A loop valine, exposed beside a stretch of backbone open to hydrogen bonding, marked the site on the target, a DUF6873 domain-containing protein from Oscillospiraceae.

Target sequence: MKRILETPLLPQGKATVAVSSEAVDTIKALKRTGYDVFEIEPNSKLSSPVASHPDCNLLQLDKKTFVCDEDVTPSLISCIEKSNIVNKLTIGKETINDEQVKVYSEKISSPYPGEAAINVKKLDNCIVCNTKYISSSVQAYAAANDLNLYHCNQGYVGCSSVLVNQVAAITDDDSVYETFRRIGLDCLKLSKGQIKLSGYSYGFIGGCCGFIDRNLIAFNGKLSTHGDADKIKSFLSKYNVNYIELSDEPLTDIGGLVPILEEL

Starting nanobody: QVQLVESGGALVQPGGSLRLSCAASGFTVSERWIRWYRQAPGKEREWVAGMYPKENFELYEDSVKGRFTISRDDARNTVYLQMNSLKPEDTAVYYCNVLVKGDYWGQGTQVTVSS

In silico complex, binder last:
């Protein structure tokens, strides 16, 4: 029996993982490892390489709330309905009761900063984001739930960071690091330029990994290709987080491995 | 109404100890992120220590790790910062903070470490 993640990004069991449909080898590796995959098809309004990146197209805000691009909404709803979810599904912005799952549809488009409209990091008690760039749905959600928005100058907060648990994160961005430290998170700062991104000089750490199971993070590539690999391994071990590597290739940004459903 | 009242700040000599208290009302200390910050003259406020009961962690800024200990008394709804082996660079106004519906701050308590 599957459910929507109780805690966004941090599954308590075997996850169904959202992955760029263009990351064919990554999808095959996840399926061989025994994990179900939700493929994100390219958003016609976004430029390559981010057009199918989950971290630009899909955001879970809590156990009953998603925000996603309008091109992704139909497939997300279909995925939730077919997965025998115990929660009732509410499509659009109207809810019949407070226990229903809500999927809010947004138009997310290039150029930057439009691409970053939902590229945030949601913690239980706050949202870390560039407050000038986030969508009205995210703003309204934060206001309705009395959540702090902690501002970063970086618009790609979701891509540039990894939430290890509610009090620990990894980032390769200076302003995201400063913000995480200011709010009191333990935070590992990585060197830039260590992650591949097709067509660009480099990508971000959050775009090459994500949790796929309780205390298990998957990397899209081999950690030893990162100059800070030992620091990453030590930081994960400090928080009792295990990892797997999905290939022997260099770490590659594909918009993240984003868990959306879990099976206990 | 959320309120935080810090106490225990004093003048101490280097190597000395102090215990700061943060009496809380309007929320339960065992259910929220409660953090200690400090602000030295001419500097920006910096995070010092945090108590995260749900996550079962206590975290510390590197410069105070091993010398400072955050704790709580649930019956008194109070959080403490035990500061040992105090150094002149620990001189600051110390603030208690809670995250409820936004950040709430106490008025601060002055700690001065001087010969």
């Amino acid at each position: 029996m599957k459910r929507i993640l109780e805690t966004p990004l941090l599954p308590q069991g075997k996850a169904t993982v959202a992955v760029s449909s263009e990351a064919v080898d990554t999808i095959k590796a996840l399926k061989r490892t025994g994990y179900d995959v939700f493929e994100i098809e390219p958003n016609s309004k976004l430029s390559s390489p981010v057009a199918s990146h989950p971290d630009c197209n899909l955001l879970q805000l809590d156990k009953k709330t998603f925000v996603c691009d309008e091109d992704v909404t139909p497939s997300l709803i279909s995925c939730i309905e077919k997965s025998n979810i115990v929660n009732k599904l509410t499509i659009g912005k109207e809810t019949i009761n407070d226990e229903q799952v809500k999927v809010y549809s947004e138009k997310i488009s290039s150029p930057y900063p439009g691409e970053a409209a939902i590229n945030v990091k949601k913690l239980d008690n706050c949202i870390v984001c560039n407050t000038k760039y986030i969508s009205s749905s995210v703003q309204a959600y934060a206001a309705a739930n009395d959540l702090n928005l902690y501002h970063c100058n970086q618009g790609y907060v979701g891509c540039s960071s990894v939430l290890v648990n509610q009090v620990a994160a990894i980032t390769d961005d200076d302003s995201v690091y400063e913000t995480f430290r200011r709010i009191g998170l333990d935070c590992l700062k990585l060197s830039k330029g260590q992650i591949k991104l097709s067509g660009y000089s480099y990508g971000f750490i959050g775009g090459c990994c994500g949790f796929i199971d309780r205390n298990l993070i998957a990397f899209n590539g081999k950690l030893s290709t990162h100059g800070d690999a030992d620091k990453i391994k030590s930081f994960l071990s400090k928080y009792n987080v295990n990892y797997i590597e999905l290939s022997d290739e260099p770490l590659t940004d594909i918009g993240g491995l984003v868990p959306i459903l879990e099976e206990l | 109404q959320v309120q935080l009242v810090e106490s225990g700040g004093a003048l101490v000599q280097p190597g000395g100890s102090l215990r700061l208290s943060c009496a809380a009302s309007g929320f339960t200390v065992s259910e929220r992120w409660i953090r200690w910050y400090r602000q030295a003259p001419g500097k920006e406020r910096e995070w010092v220590a945090g108590m995260y009961p749900k996550e079962n962690f206590e975290l510390y800024e590197d410069s105070v790790k091993g010398r400072f200990t955050i704790s709580r008394d649930d019956a008194r709804n109070t959080v403490y910062l035990q500061m040992n082996s105090l150094k002149p660079e620990d001189t600051a106004v110390y603030y208690c903070n809670v995250l409820v519906k936004g950040d709430y701050w106490g008025q601060g308590t002055q700690v001065t470490v001087s010969s």

All structures and outcomes were computed, with no affinity measurements behind them. Numbering runs sequentially along each chain, without an antibody scheme.

In the starting model, that valine, Val167, was surrounded by the binder's Trp33 and several CDR2 side chains. The binder's Arg35 and Tyr37 hydrogen-bonded to the target backbone at Ile183 and Arg182, respectively, while CDR3 reached target Asn125, Asp146, Asn148 and Tyr150. Each trial made substitutions in the best binder so far, called the parent, and was compared with it.

## Trial 1: Tyr52Pro

Proline replaced Tyr52 in CDR2, which lay against target Val167 and hydrogen-bonded to the Gly184 backbone. The result was a large predicted loss. The variant could not be placed reliably on the target, perhaps because proline removes the phenol group and constrains the loop.

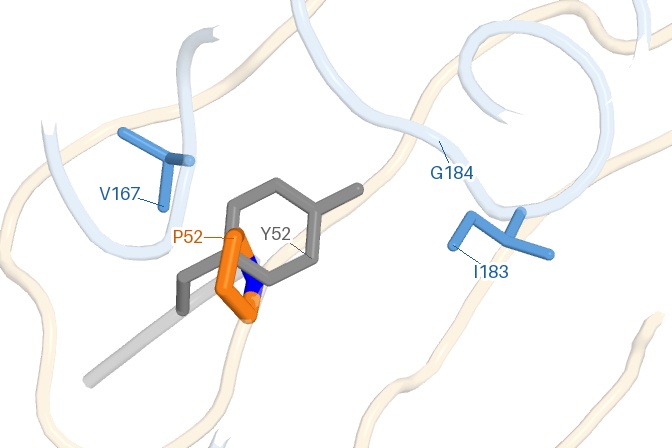
Tyr52Pro, with the old side chain in gray, the new one in orange, and target Val167, Ile183 and Gly184 in blue. These views use one predicted model apiece and draw its polar contacts as dashes; some don't hold up in repeat predictions, and the text doesn't count them.

## Trial 2: Leu99Ile

Leu99 in CDR3, which touched target Asn125, became isoleucine. The variant came out far behind in the prediction. Ile99 still touched Asn125, and binder Asp103 gained packing against target Asn148, so the contacts did not explain the loss.

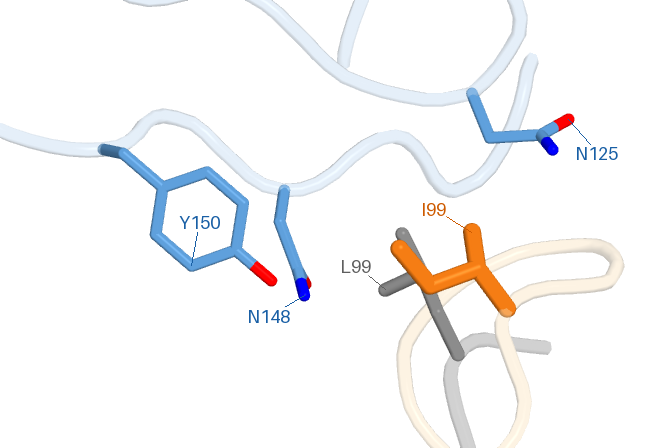
Leu99Ile beside target Asn125, Asn148 and Tyr150.

## Trial 3: Glu55Ile and Leu59Tyr

Two CDR2 residues changed together. Glu55, which became isoleucine, had touched target Gln166 and Val167 near the similarly charged Asp124. Leu59, which became tyrosine, had rested against target Val167 and Asp186.

The pair was predicted to boost binding and was carried forward. Ile55 made no steady target contact, whereas Tyr59 lay across Val167, Gly184 and Leu185 and hydrogen-bonded to the Gly184 backbone. Binder Tyr37 gained bonds to the target backbone at Ile183 and Gly184, binder Trp33 shifted from Val167 to Gly184, and binder Tyr52 and Asp103 lost their bonds to target Gly184 and Asn148, respectively. Relief of charge repulsion and a better fit along the backbone were both plausible causes, but neither substitution was tested alone.

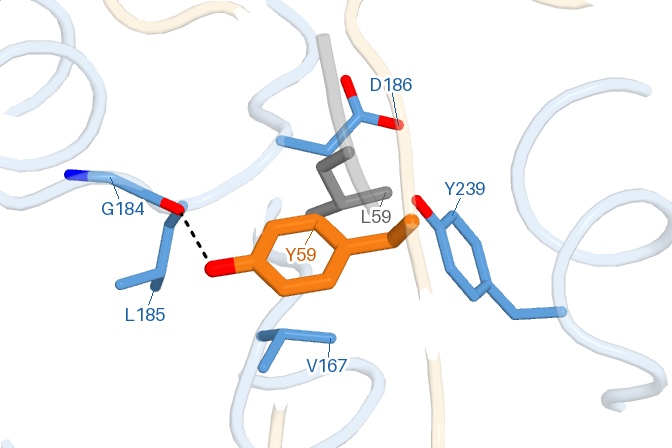
Leu59Tyr with target Val167, Gly184, Leu185 and Asp186.

## Trial 4: Tyr52Phe

In the new parent, Tyr52 touched target Asp124, Gln166 and Val167 and hydrogen-bonded to Asp124. Changing it to phenylalanine was predicted to be severely damaging, and no dependable binding geometry emerged. Since only the hydroxyl was removed, its bond to the aspartate probably helped to anchor CDR2.

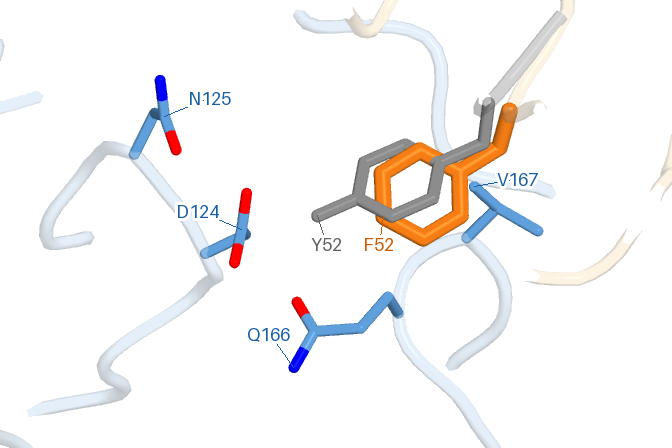
Tyr52Phe among target Asp124, Asn125, Gln166 and Val167.

## Trial 5: Tyr59Ser

Serine replaced Tyr59, which covered target Val167, Gly184 and Leu185 and bonded to the Gly184 backbone. This was predicted to diminish binding greatly, and the binder's position became uncertain. Serine retains a hydroxyl, but was probably too short to reach the backbone or cover the hydrophobic surface.

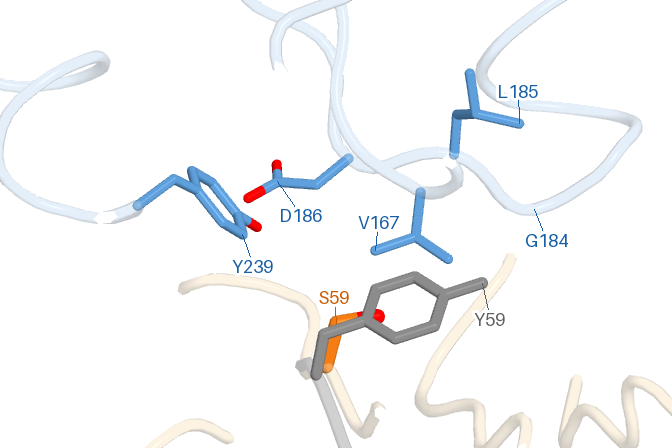
Tyr59Ser laid onto the parent's pose, near target Val167, Gly184 and Leu185.

## Trial 6: Tyr59Ser and Leu99Trp

Tyr59, lying between target Val167 and the Gly184 loop, again became serine, while Leu99, next to target Asn125, became tryptophan. A large predicted loss followed, without a trustworthy model of the complex. The serine had already been costly alone, so tryptophan could only be said to offer no rescue.

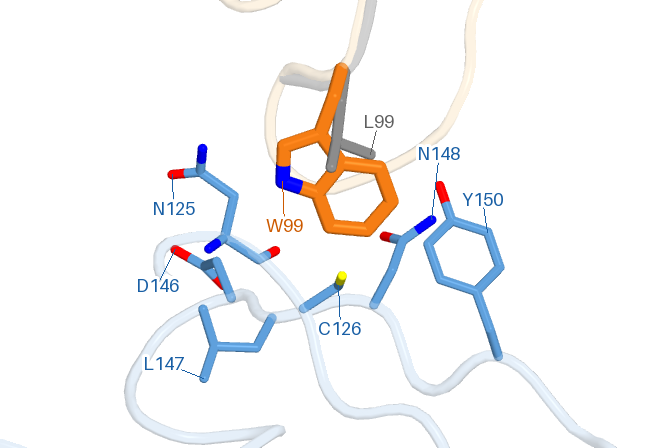
Leu99Trp laid onto the parent's pose, near target Asn125, Asp146 and Asn148.

## Trial 7: Gly102Gln

Gly102 in CDR3, whose backbone hydrogen-bonded to target Asn148, became glutamine. The substitution was predicted to be tolerated, with essentially no change, and the parent was retained. Gln102 found no lasting partner, while binder Tyr52 gained a hydrogen bond to target Asn125. The Asn148 bond may have been dispensable, or its loss offset.

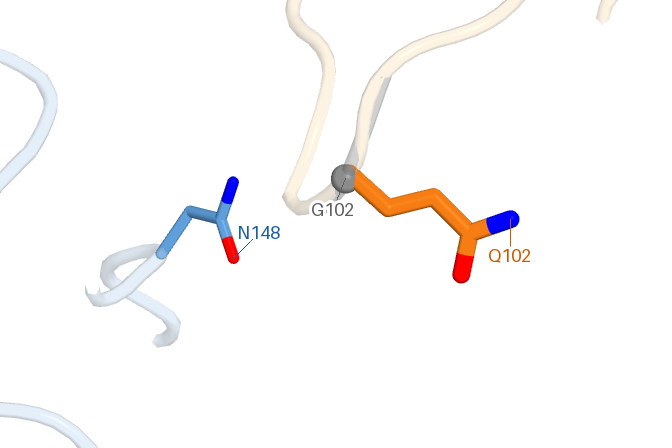
Gly102Gln beside target Asn148.

## Trial 8: Lys101His and Gly102Tyr

In CDR3, histidine replaced Lys101, which formed a salt bridge with target Asp146, and tyrosine replaced Gly102, the backbone partner of target Asn148. The variant came out behind in the prediction. His101 touched Asp146 without a salt bridge, and Tyr102 only grazed Asn148. Histidine is mostly uncharged at neutral pH, so the missing ion pair may have contributed, although the two effects could not be separated.

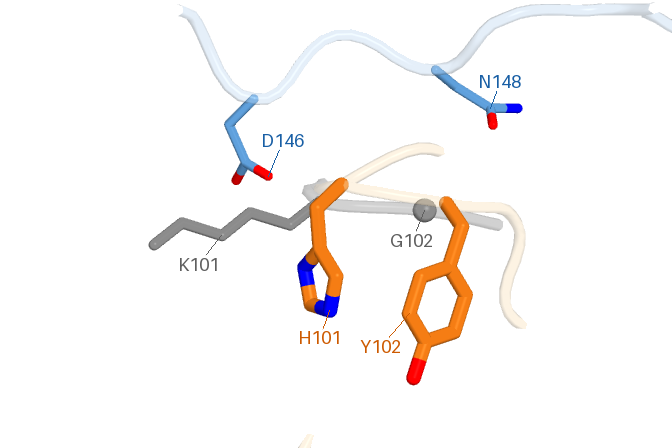
Lys101His and Gly102Tyr with target Asp146 and Asn148.

## Trial 9: Phe57Trp

Phe57 in CDR2, which sat against target Val167 and Tyr239, was enlarged to tryptophan. The change was predicted to be highly damaging. No well-defined complex was obtained, possibly because the indole was too bulky for the space beside these residues.

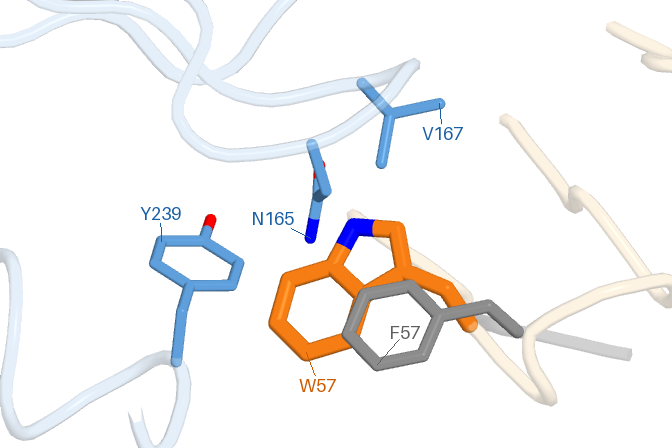
Phe57Trp near target Asn165, Val167 and Tyr239.

## Trial 10: Lys101Thr

Threonine replaced Lys101, the salt-bridge partner of target Asp146. The predicted loss was large. Thr101 still touched Asp146, and binder Trp33 regained contact with target Val167, but the salt bridge was gone. As with histidine, this suggested that touching the aspartate was insufficient without a positive charge.

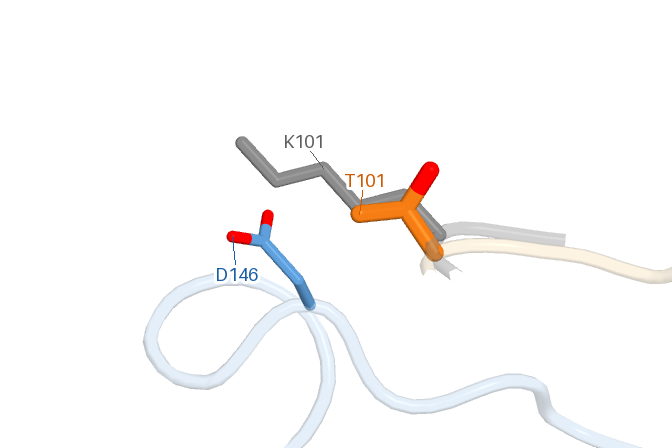
Lys101Thr beside target Asp146.

## Trial 11: Arg35Tyr

Arg35 in CDR1, which hydrogen-bonded to the backbone of target Ile183, became tyrosine. This variant fell far behind in the prediction and had no settled placement. A rigid ring probably could not present a donor to the backbone as the long, flexible arginine did.

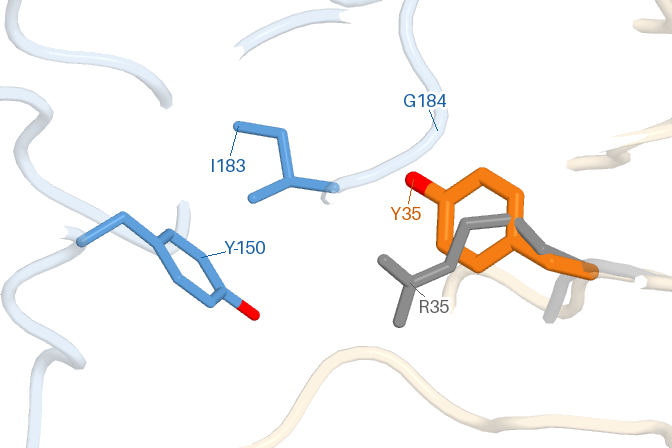
Arg35Tyr laid onto the parent's pose, near target Tyr150, Ile183 and Gly184.

## Trial 12: Arg35Asp and Tyr52Asp

Aspartate replaced both Arg35, bonded to the target's Ile183 backbone, and Tyr52, bonded to target Asp124. Together they were predicted to diminish binding sharply, and no contacts could be assigned with confidence. Aspartate is a poor substitute for either hydrogen-bond donor, and at position 52 it might also repel Asp124, so either substitution could have been responsible.

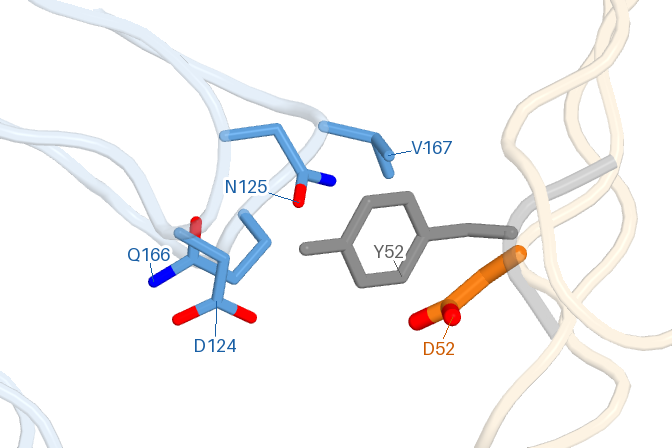
Tyr52Asp laid onto the parent's pose, near target Asp124, Gln166 and Val167.

## Trial 13: Tyr52Phe and Asp103Asn

Tyr52, the partner of target Asp124, became phenylalanine, and Asp103 in CDR3, which touched and hydrogen-bonded to target Tyr150, became asparagine. The outcome was a large predicted loss, with the binding mode unresolved. Tyr52Phe alone had done likewise, leaving the effect of the asparagine unknown.

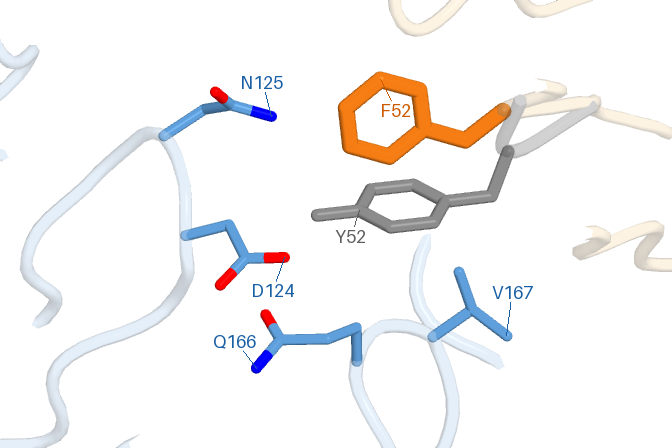
Tyr52Phe laid onto the parent's pose, with target Asp124, Asn125, Gln166 and Val167.

## Trial 14: Tyr52Met

Methionine replaced Tyr52 at its contact with target Asp124, Gln166 and Val167. It was predicted to be strongly damaging. Met52 still touched Gln166 and Val167 but no longer engaged Asp124, and binder Trp33 lost contact with target Gly184. Nonpolar packing apparently could not make up for the hydrogen bond.

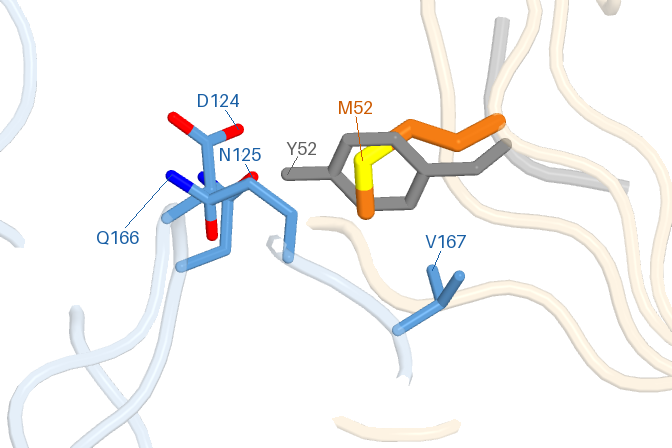
Tyr52Met among target Asp124, Asn125, Gln166 and Val167.

## Trial 15: Tyr52Val

Tyr52, which spanned from target Val167 to Asp124, was shortened to valine. The prediction put the variant far behind the parent and gave it no reliable orientation. Valine presumably lacked both the reach and the polar tip needed here.

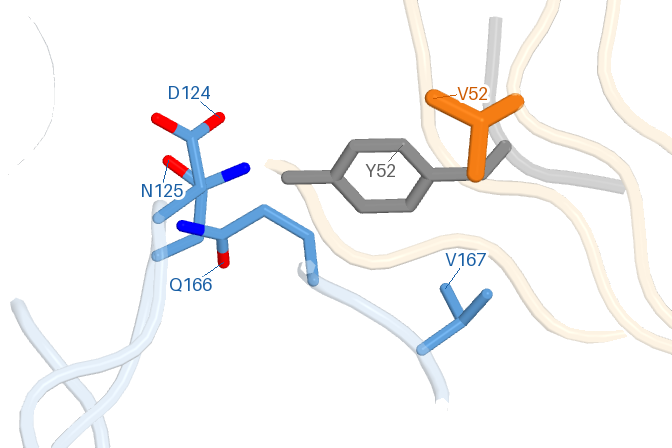
Tyr52Val near target Asp124, Gln166 and Val167.

## Trial 16: Tyr52Ile and Phe57Asn

Isoleucine replaced Tyr52, bonded to target Asp124, and asparagine replaced Phe57, which touched target Val167 and Tyr239. The pair brought a large predicted loss and left the interface undefined. Losing the tyrosine could have sufficed, so any cost of a polar residue at position 57 remained uncertain.

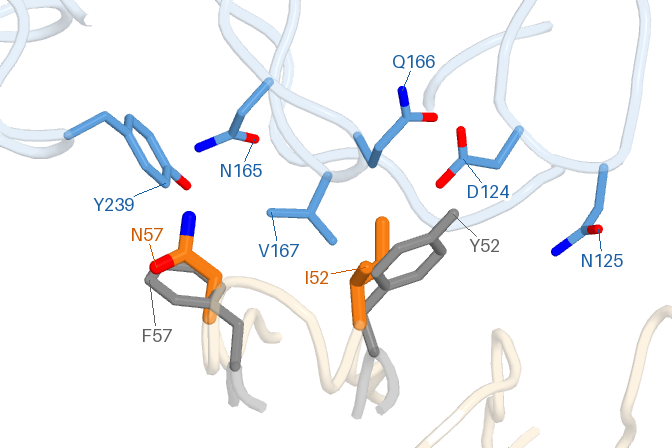
Tyr52Ile and Phe57Asn with target Asp124, Gln166, Val167 and Tyr239.

## Trial 17: Phe57Ile

Phe57, resting against target Val167 and Tyr239, became isoleucine. The substitution was predicted to be advantageous and was kept. Ile57 preserved those contacts, while the binder's Trp33, Arg35 and Tyr59 gained packing against target Val167, Gly184 and Asp186, respectively. A smaller hydrophobic side chain may have let its neighbors settle closer, consistent with the predicted loss for tryptophan.

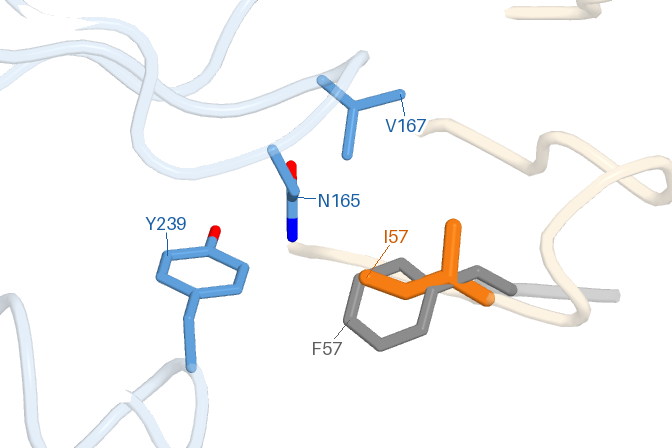
Phe57Ile near target Asn165, Val167 and Tyr239.

## What the predictions favored

The best design carried Glu55Ile, Phe57Ile and Leu59Tyr, all in CDR2. It came out far ahead of the starting nanobody in the prediction, with a confidently modelled interface.

Final sequence: QVQLVESGGALVQPGGSLRLSCAASGFTVSERWIRWYRQAPGKEREWVAGMYPKINIEYYEDSVKGRFTISRDDARNTVYLQMNSLKPEDTAVYYCNVLVKGDYWGQGTQVTVSS

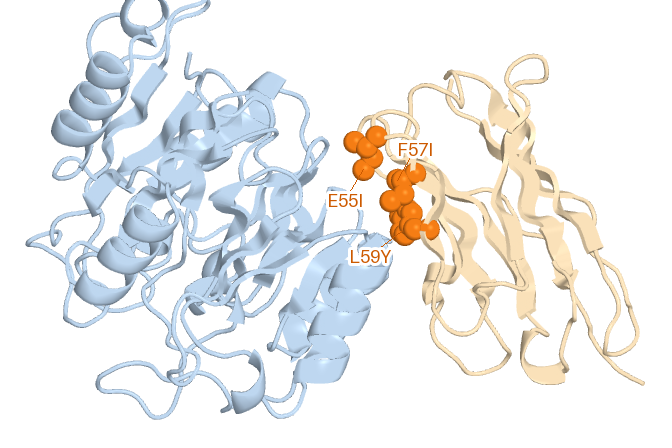
The final complex, with the target in pale blue, the binder in pale orange and the side chains that differ from the start as orange spheres.

The predictions favored a binder that covered target Val167 with well-fitted hydrophobic groups and hydrogen-bonded to the target backbone from Arg182 to Gly184. On the binder, this meant a compact isoleucine at 57, a tyrosine at 59 supplying both ring and hydroxyl, and a long donor, arginine, at 35. An uncharged residue at 55 accompanied a predicted gain, though its own share was unknown. Binder Trp33, Tyr37 and Trp47 also lined this surface, and framework Glu61 and Asp62 formed salt bridges with target Arg181 and Lys238, but none of these was varied.

The target's aspartates at 124 and 146 called for specific partners: binder Tyr52, for which no tested replacement served, and a positive charge at binder position 101. Binder position 102 tolerated glutamine, whereas 99 favored leucine over isoleucine for unclear reasons. The predictions argued against removing the Tyr52 hydroxyl, neutralizing Lys101, replacing Arg35 with tyrosine, shortening Tyr59 to serine, or enlarging position 57.